The target is the GreA/GreB family elongation factor from Dokdonella immobilis.

Target sequence: MKKKPEITLSRVDAERLERMLESPDYKSFPGRRELEEEIARARIVEPTQVPASVVTMNSSVRFRIASSGSTFSLTLVYPRDAGRSSDTISILAPVGSALLGLSEGDEIAWPAPGGGMLNVEIVEVTYQPERSGDFAA

Starting minibinder: SKGTWDLIVDKIFDEKDDEGLEKLVEILKIFDLKTIEIIEKMLLKKYKEKGKKPNPKQLEVVRKAGREMLASQ

Computed backbone of the complex, before any changes:
């Protein structure tokens, strides 16, 4: 399998994620080690420099799971925001960790709980906070 | 319109085939355990709203996903 490319993170997201990972509340979850590794090797940029196609924290993403052929539209959130609506996926969730920093058109294989691989394709980033508000067109 | 969790609950509620139910277990494993617990509550609420007895195979979809998530930690 080809190595996952370097992801791009905003400095704000990187700092918040690092602080989250230091919290005793989040010491253990599936994919924690992988998430730590991805953050450690990420390209860190200012929020205004994040490409519009990149999945950031609080981005809304349309993605496909290859094994089922199903397409989902979910907002990637920090754990405290999970459940605010029925459209969220937590960064602690396996697919949540896998989505971070990917771009439209990217595909990745991510370890599934209970074995096997989740194959995820980013179809569209429908909302990105870094480019949001009245300018999201 | 319905959120993605509601659509997943509808898919579980309508699914009668064992193969389809197993695929739904795999879909649920994209979420964290807390979200899976919320989806179970939503499914139970839907049975009540529709005046139907809970279907054990459909409930097992959610419960199996939860058990597999716990075993993976």
């Amino acid at each position: 399998m080809k190595k996952k490319p370097e992801i791009t993170l905003s400095r704000v997201d990187a700092e918040r994620l690092e602080r989250m990972l230091e919290s005793p509340d989040y010491k253990s979850f599936p994919g924690r080690r992988e998430l730590e590794e991805e953050i450690a090797r990420a390209r860190i940029v200012e929020p205004t420099q994040v490409p519009a196609s990149v999945v950031t924290m609080n981005s809304s993403v349309r993605f496909r799971i290859a094994s089922s052929g199903s397409t989902f539209s979910l907002t990637l959130v920090y754990p405290r925001d999970a459940g605010r609506s029925s459209d969220t996926i937590s960064i602690l969730a396996p697919v949540g960790s896998a989505l971070l920093g990917l771009s439209e058109g990217d595909e990745i294989a991510w370890p599934a709980p209970g074995g096997g691989m989740l194959n995820v394709e980013i179809v569209e980033v429908t909302y990105q906070p870094e480019r949001s508000g009245d300018f999201a067109a | 319109s319905k959120g993605t969790w509601d659509l997943i609950v509808d898919k579980i509620f309508d699914e009668k085939d064992d193969e389809g139910l197993e695929k739904l277990v795999e879909i649920l494993k994209i979420f964290d355990l807390k979200t899976i617990e919320i989806i179970e509550k939503m499914l139970l609420k839907k049975y009540k709203e529709k005046g139907k007895k809970p279907n054990p195979k459909q409930l097992e979809v959610v419960r199996k996903a939860g058990r597999e998530m716990l075993a993976s930690q």

Every structure and binding outcome here comes from computation, with no experimental measurement behind it.

Round 1 makes two replacements in the binder's fourth helix, E68S and M69Y. Glu68 only grazes the target's Pro113 and Gly114, while Met69 rests against its Pro94 and Pro113. The modelled interface improves, and this variant becomes the template, the best design so far and the base for further replacements. Ser68 now lies against target Pro113 and Tyr69 reaches target Pro30, although binder Lys29 loses a hydrogen bond. Aromatic rings stack well on prolines, which may explain the gain, but the two replacements are not tested separately.

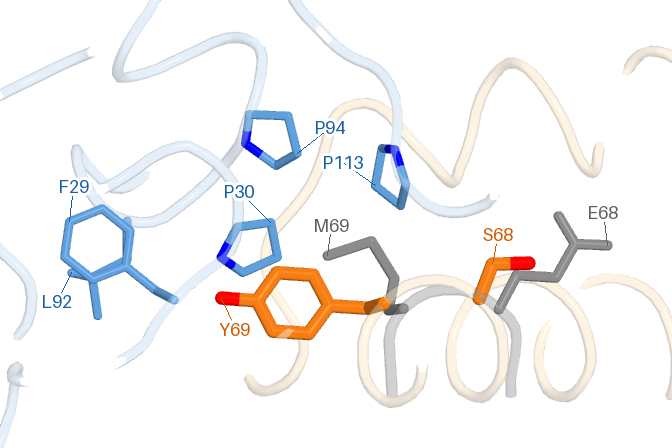
M69Y and E68S near target Pro30, Pro94 and Pro113, with old side chains gray, new ones orange and target residues blue. In every panel, a dashed line is a polar contact in that particular model; a bond that most other predictions lack is treated as absent in the text.

Round 2 tries S68L and Y69D, changing the residues that touch target Pro113 and Pro30, respectively. Computed binding goes down sharply. The binder can no longer be placed reliably, so there are no new contacts to read. A short, charged aspartate is plausibly a poor substitute for a ring beside proline, though the bulkier leucine may contribute.

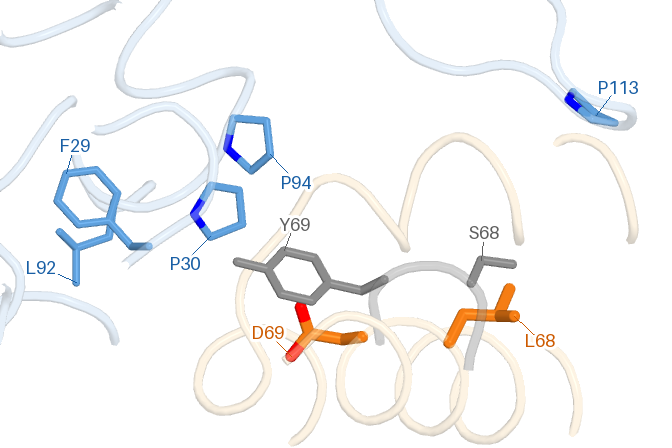
Y69D and S68L beside target Pro30, Pro94 and Pro113.

Round 3 combines W5Y, D14E and F31W. The binder's Trp5, in the first helix, lies against target Gly83, Ser86 and Thr88. Its Asp14 has no lasting contact, and its loop residue Phe31 sits on target Leu74 and Ile89. The variant is far inferior by the score, and its placement is uncertain. Tryptophan might be too large for the space at position 31, but this round alone cannot assign blame.

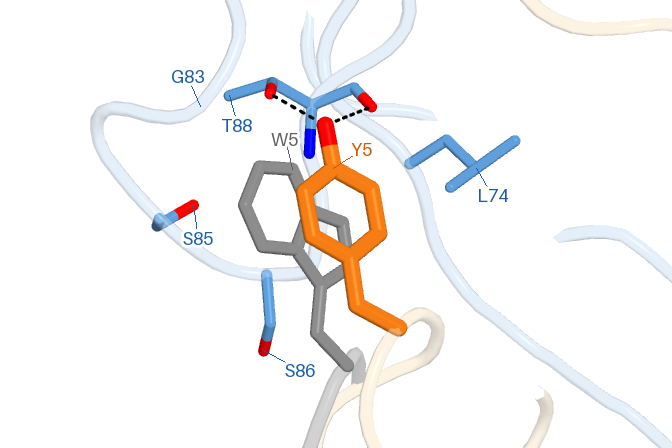
W5Y with target Gly83, Ser86 and Thr88.

Round 4 introduces D32K in a binder loop and S72G in the fourth helix. Asp32 touches target Leu92 and Ala93, and Ser72 touches target Pro30 and Pro113. The modelled interface deteriorates severely, leaving no dependable arrangement of the two chains. Either the charge reversal or a helix end loosened by glycine could be responsible.

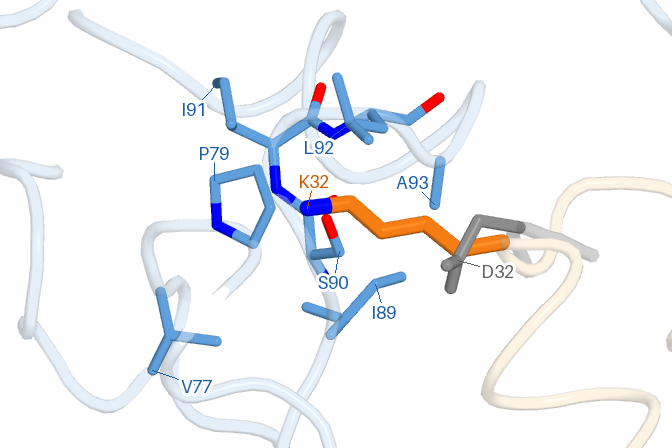
D32K, superimposed on the template's pose, near target Ser90, Leu92 and Ala93.

Round 5 brings G3Y, I38S and Y69I. The binder's Gly3 brushes target Ser86 and Asp87, its Ile38 brushes target Gly83, and its Tyr69 leans on target Pro30. Computed binding goes down steeply, and the model finds no convincing position for the binder. Losing the ring at 69, crowding position 3 and removing a hydrophobic side chain from the third helix are all possible causes.

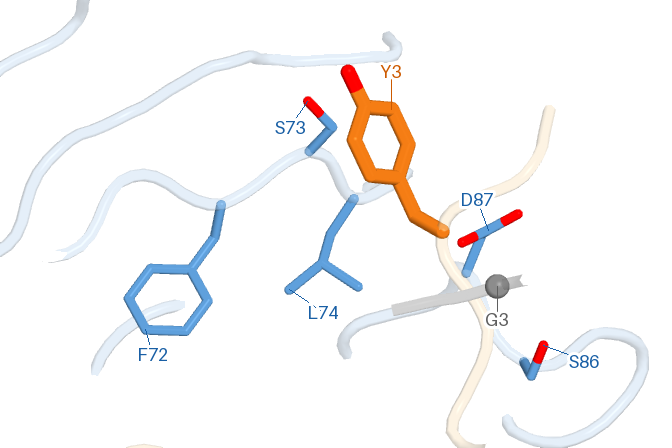
G3Y, overlaid on the template's pose, with target Ser86 and Asp87.

Round 6 tests W5Y alone. Besides its packing around target Gly83, Trp5 shares a main-chain hydrogen bond with target Ser86 and bonds to the backbone of target Thr88. The variant is superior by the score and becomes the template. Tyr5 keeps both bonds and adds another to Thr88, while binder Thr4 gains one to target Asp87. Tyrosine probably suits this polar patch because it offers a hydroxyl while remaining aromatic. In hindsight, W5Y by itself is unlikely to explain round 3.

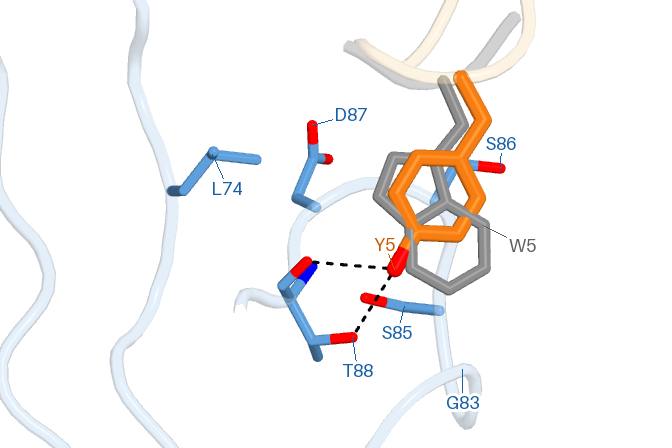
W5Y among target Ser86, Asp87 and Thr88.

Round 7 makes Y5Q, replacing the tyrosine that engages target Ser86 and Thr88. The modelled interface deteriorates greatly. Gln5 retains the bonds to the target backbone, but the extra bond to Thr88 disappears, as does the new one between binder Thr4 and target Asp87. Since tryptophan and tyrosine both fare much better, a rigid ring seems to supply something that a flexible polar chain cannot.

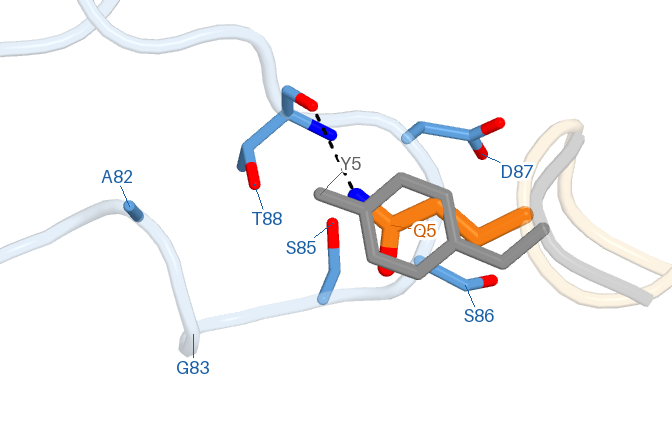
Y5Q next to target Gly83, Ser86 and Thr88.

Round 8 makes F31Y, adding a hydroxyl to the binder ring that rests on target Leu74 and Ile89. By the score, the result is far inferior, and no trustworthy complex emerges. Both target residues are hydrophobic and sit in strands, so the hydroxyl probably either clashes or is buried without a partner. Such sensitivity also makes F31W a likely culprit in round 3.

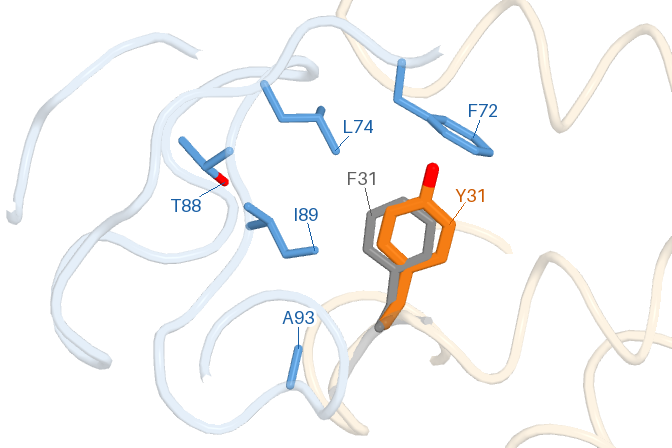
F31Y, placed on the template's pose, with target Phe72, Leu74 and Ile89.

Round 9 groups G3S, S68E and Y69V. Gly3 skims target Ser86 and Asp87, and Ser68 touches target Pro113. In this template, Tyr69 contacts target Pro30 and Pro94 and hydrogen-bonds to the backbone of target Leu92. Computed binding goes down a long way. Ser3 meets target Ser86 and Glu68 scarcely reaches Pro113, while Val69 settles on Pro113 with none of the tyrosine's contacts. Two hydrogen bonds from the first helix to Ser86 also vanish, so the damage may come from either end of the binder.

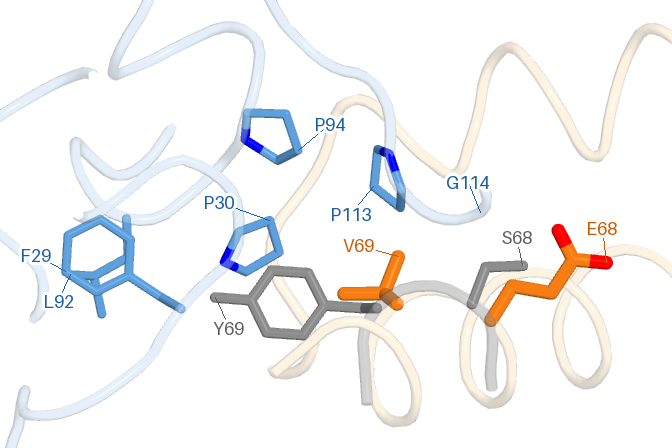
Y69V and S68E near target Pro30, Leu92, Pro94 and Pro113.

Round 10 applies I27L, I30D and F31Q around the end of the second helix. Ile27 touches target Phe72. Ile30 nestles among target Phe63, Phe72 and Val95, and Phe31 covers target Leu74 and Ile89. The modelled interface deteriorates drastically, and the binder has no well-defined placement. Putting charged and polar groups onto this oily surface is the likely cause, since they must shed water for little return.

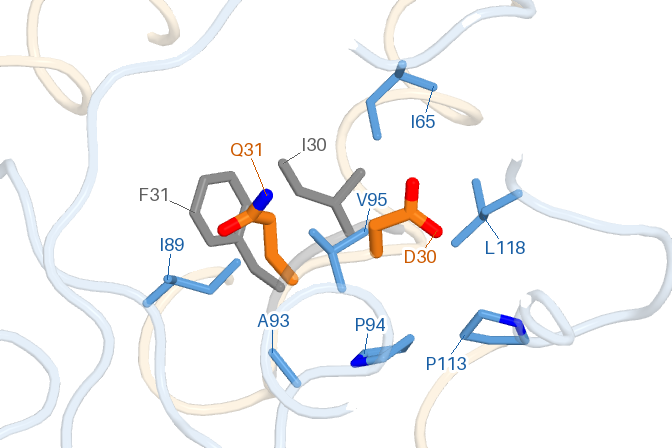
I30D and F31Q, superimposed on the template's pose, near target Ile65, Ile89 and Val95.

Round 11 consists of L7K, D14E and S68E. Leu7 and Asp14, in the first helix, make no persistent target contact, while Ser68 rests on target Pro113. Computed binding goes up, and all three replacements enter the template. The restored Glu68 lies against both Pro113 and Gly114 of the target, Lys7 and Glu14 still lack steady contacts, and binder Thr4 loses a bond to the backbone of target Ser73. These small shifts do not clearly explain the gain, but they suggest that S68E alone does not account for round 9.

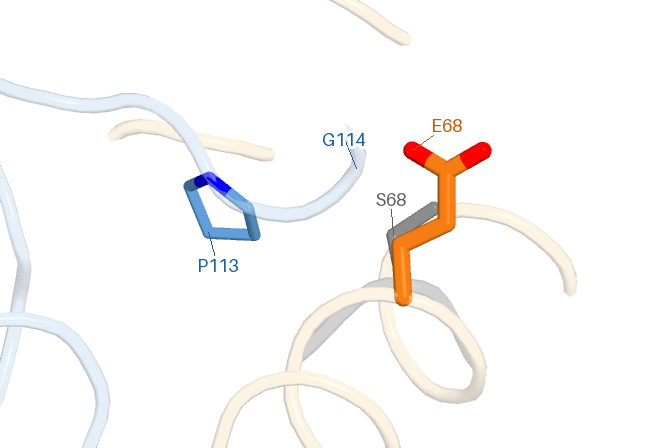
S68E beside target Pro113 and Gly114.

Round 12 pairs Y5L with I27F. Tyr5 contacts target Gly83, Ser86 and Thr88, and Ile27 leans on target Phe72. This variant is much inferior by the score. Phe27 keeps that contact and also reaches the target's own Ser68. Leu5 merely touches Ser86, with all of the tyrosine's hydrogen bonds gone, and binder Thr4 and Asp6 lose bonds too. That fits a need for a ring at position 5, although I27F may share the blame.

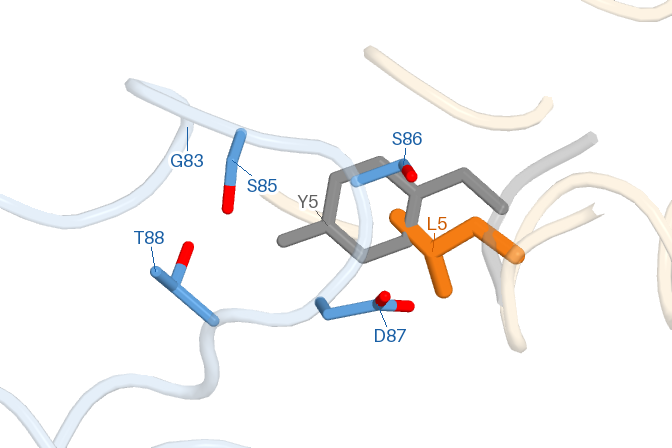
Y5L with target Ser86, Asp87 and Thr88.

Round 13 moves to the third helix with T35F and I38N. Thr35 just brushes target Ala82, and Ile38 sits against target Gly83. The modelled interface deteriorates markedly. Phe35 makes only glancing contact with target Leu74, Thr88 and Ile89, and Asn38 hardly reaches Gly83. Binder Thr4 and Tyr5 both lose their main-chain bonds to target Ser86, suggesting that changes here can dislodge the first helix.

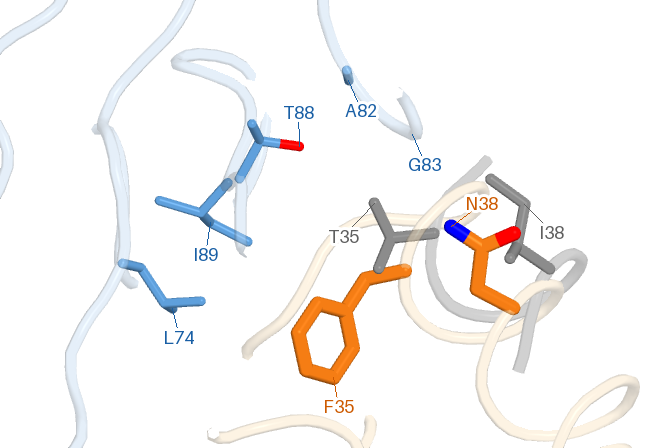
T35F and I38N near target Ala82, Gly83, Thr88 and Ile89.

Round 14 tries G3K, K34L and S72E. Gly3 lies at the edge of target Ser86 and Asp87, and Lys34 hydrogen-bonds to the backbone of target Ala82. Ser72 touches target Pro30 and Pro113 and bonds to the backbone of target Gly114. Computed binding goes down heavily. Lys3 now touches Ser86, while Leu34 and Glu72 keep their packing but lose their hydrogen bonds. Binder Thr4 and Asp6 also lose bonds to the target. The cost probably reflects these scattered polar losses, with no single replacement identifiable as the cause.

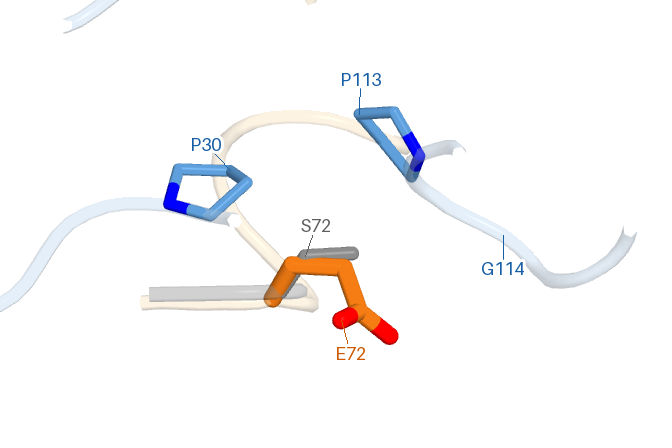
S72E among target Pro30, Pro113 and Gly114.

Round 15 combines T4F, I27V and F31Y. Thr4 touches target Leu74 and hydrogen-bonds with target Ser86 and Asp87, while Ile27 and Phe31 cover target Phe72, Leu74 and Ile89. The design is far inferior by the score and cannot be positioned with confidence. F31Y has this effect alone in round 8, so little can be learned about the other two replacements.

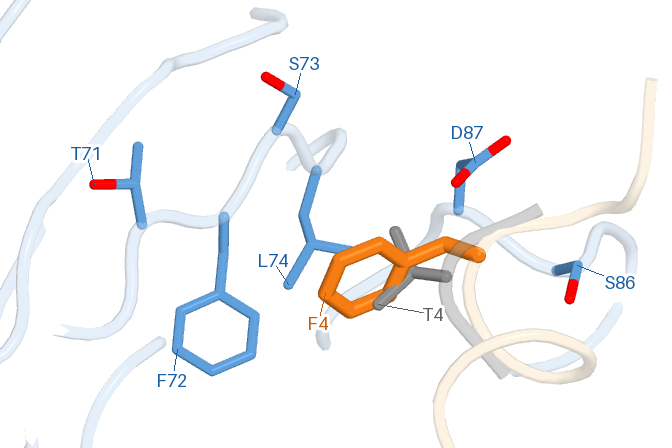
T4F, overlaid on the template's pose, with target Leu74, Ser86 and Asp87.

Round 16 makes D6E and Q73E. Asp6 hydrogen-bonds to target Ser86, and Gln73, at the binder's C terminus, touches target Ser28. Computed binding is essentially unchanged, so the template stays. Glu6 keeps the bond, and Glu73 touches both Ser28 and Phe29 of the target, while binder Ile30 loses some hydrophobic contacts. Preserving the charge at 6 and the shape at 73 probably explains the tolerance.

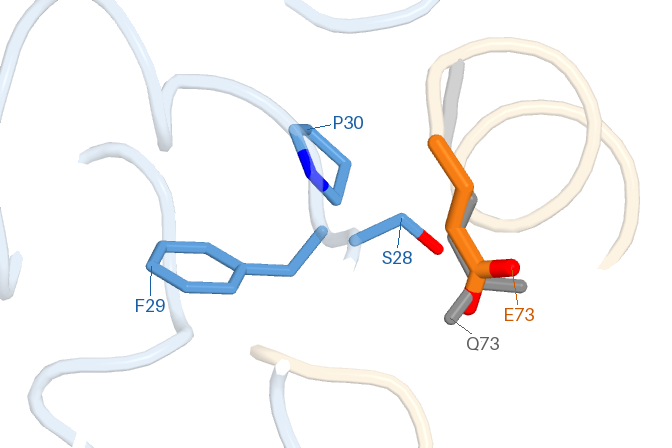
Q73E next to target Ser28, Phe29 and Pro30.

The best design overall is the template from round 11. It differs from the start by W5Y, L7K, D14E and M69Y, is far superior to it by the score, and has a confidently predicted interface.

Final sequence: SKGTYDKIVDKIFEEKDDEGLEKLVEILKIFDLKTIEIIEKMLLKKYKEKGKKPNPKQLEVVRKAGREYLASQ

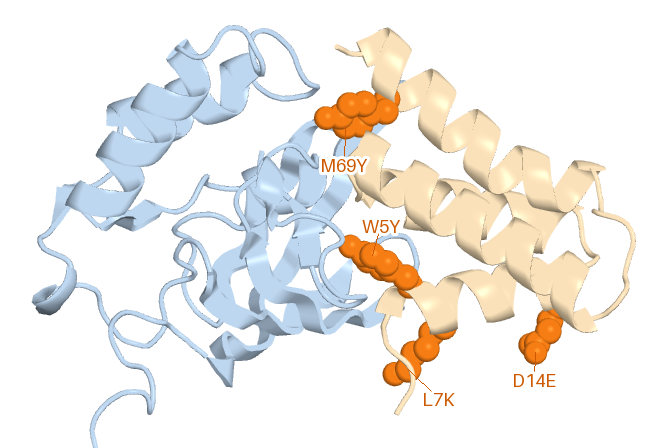
The final complex, with the target pale blue, the binder pale orange and side chains that differ from the start as orange spheres.

The predictions favor a hydrophobic center, with binder Ile27, Ile30 and Phe31 covering the target's Phe72, Leu74, Ile89 and Val95. Position 31 is best left as phenylalanine, since even one added hydroxyl is costly. Along target Ser86 to Thr88, they favor hydrogen bonds from binder positions 4 to 6, with an aromatic residue at 5, preferably tyrosine, and either acidic residue at 6. Near target Pro30, Pro94 and Pro113, they favor tyrosine at binder position 69 and accept serine or glutamate at 68, though that evidence comes from combined replacements.

The predictions disfavor polar groups in the hydrophobic center and the loss of the ring at 5 or 69. More tentatively, they argue for keeping the binder's Gly3, Asp32, Thr35 and Ile38, and against removing the side chains of Lys34 and Ser72, which hydrogen-bond to the target's backbone.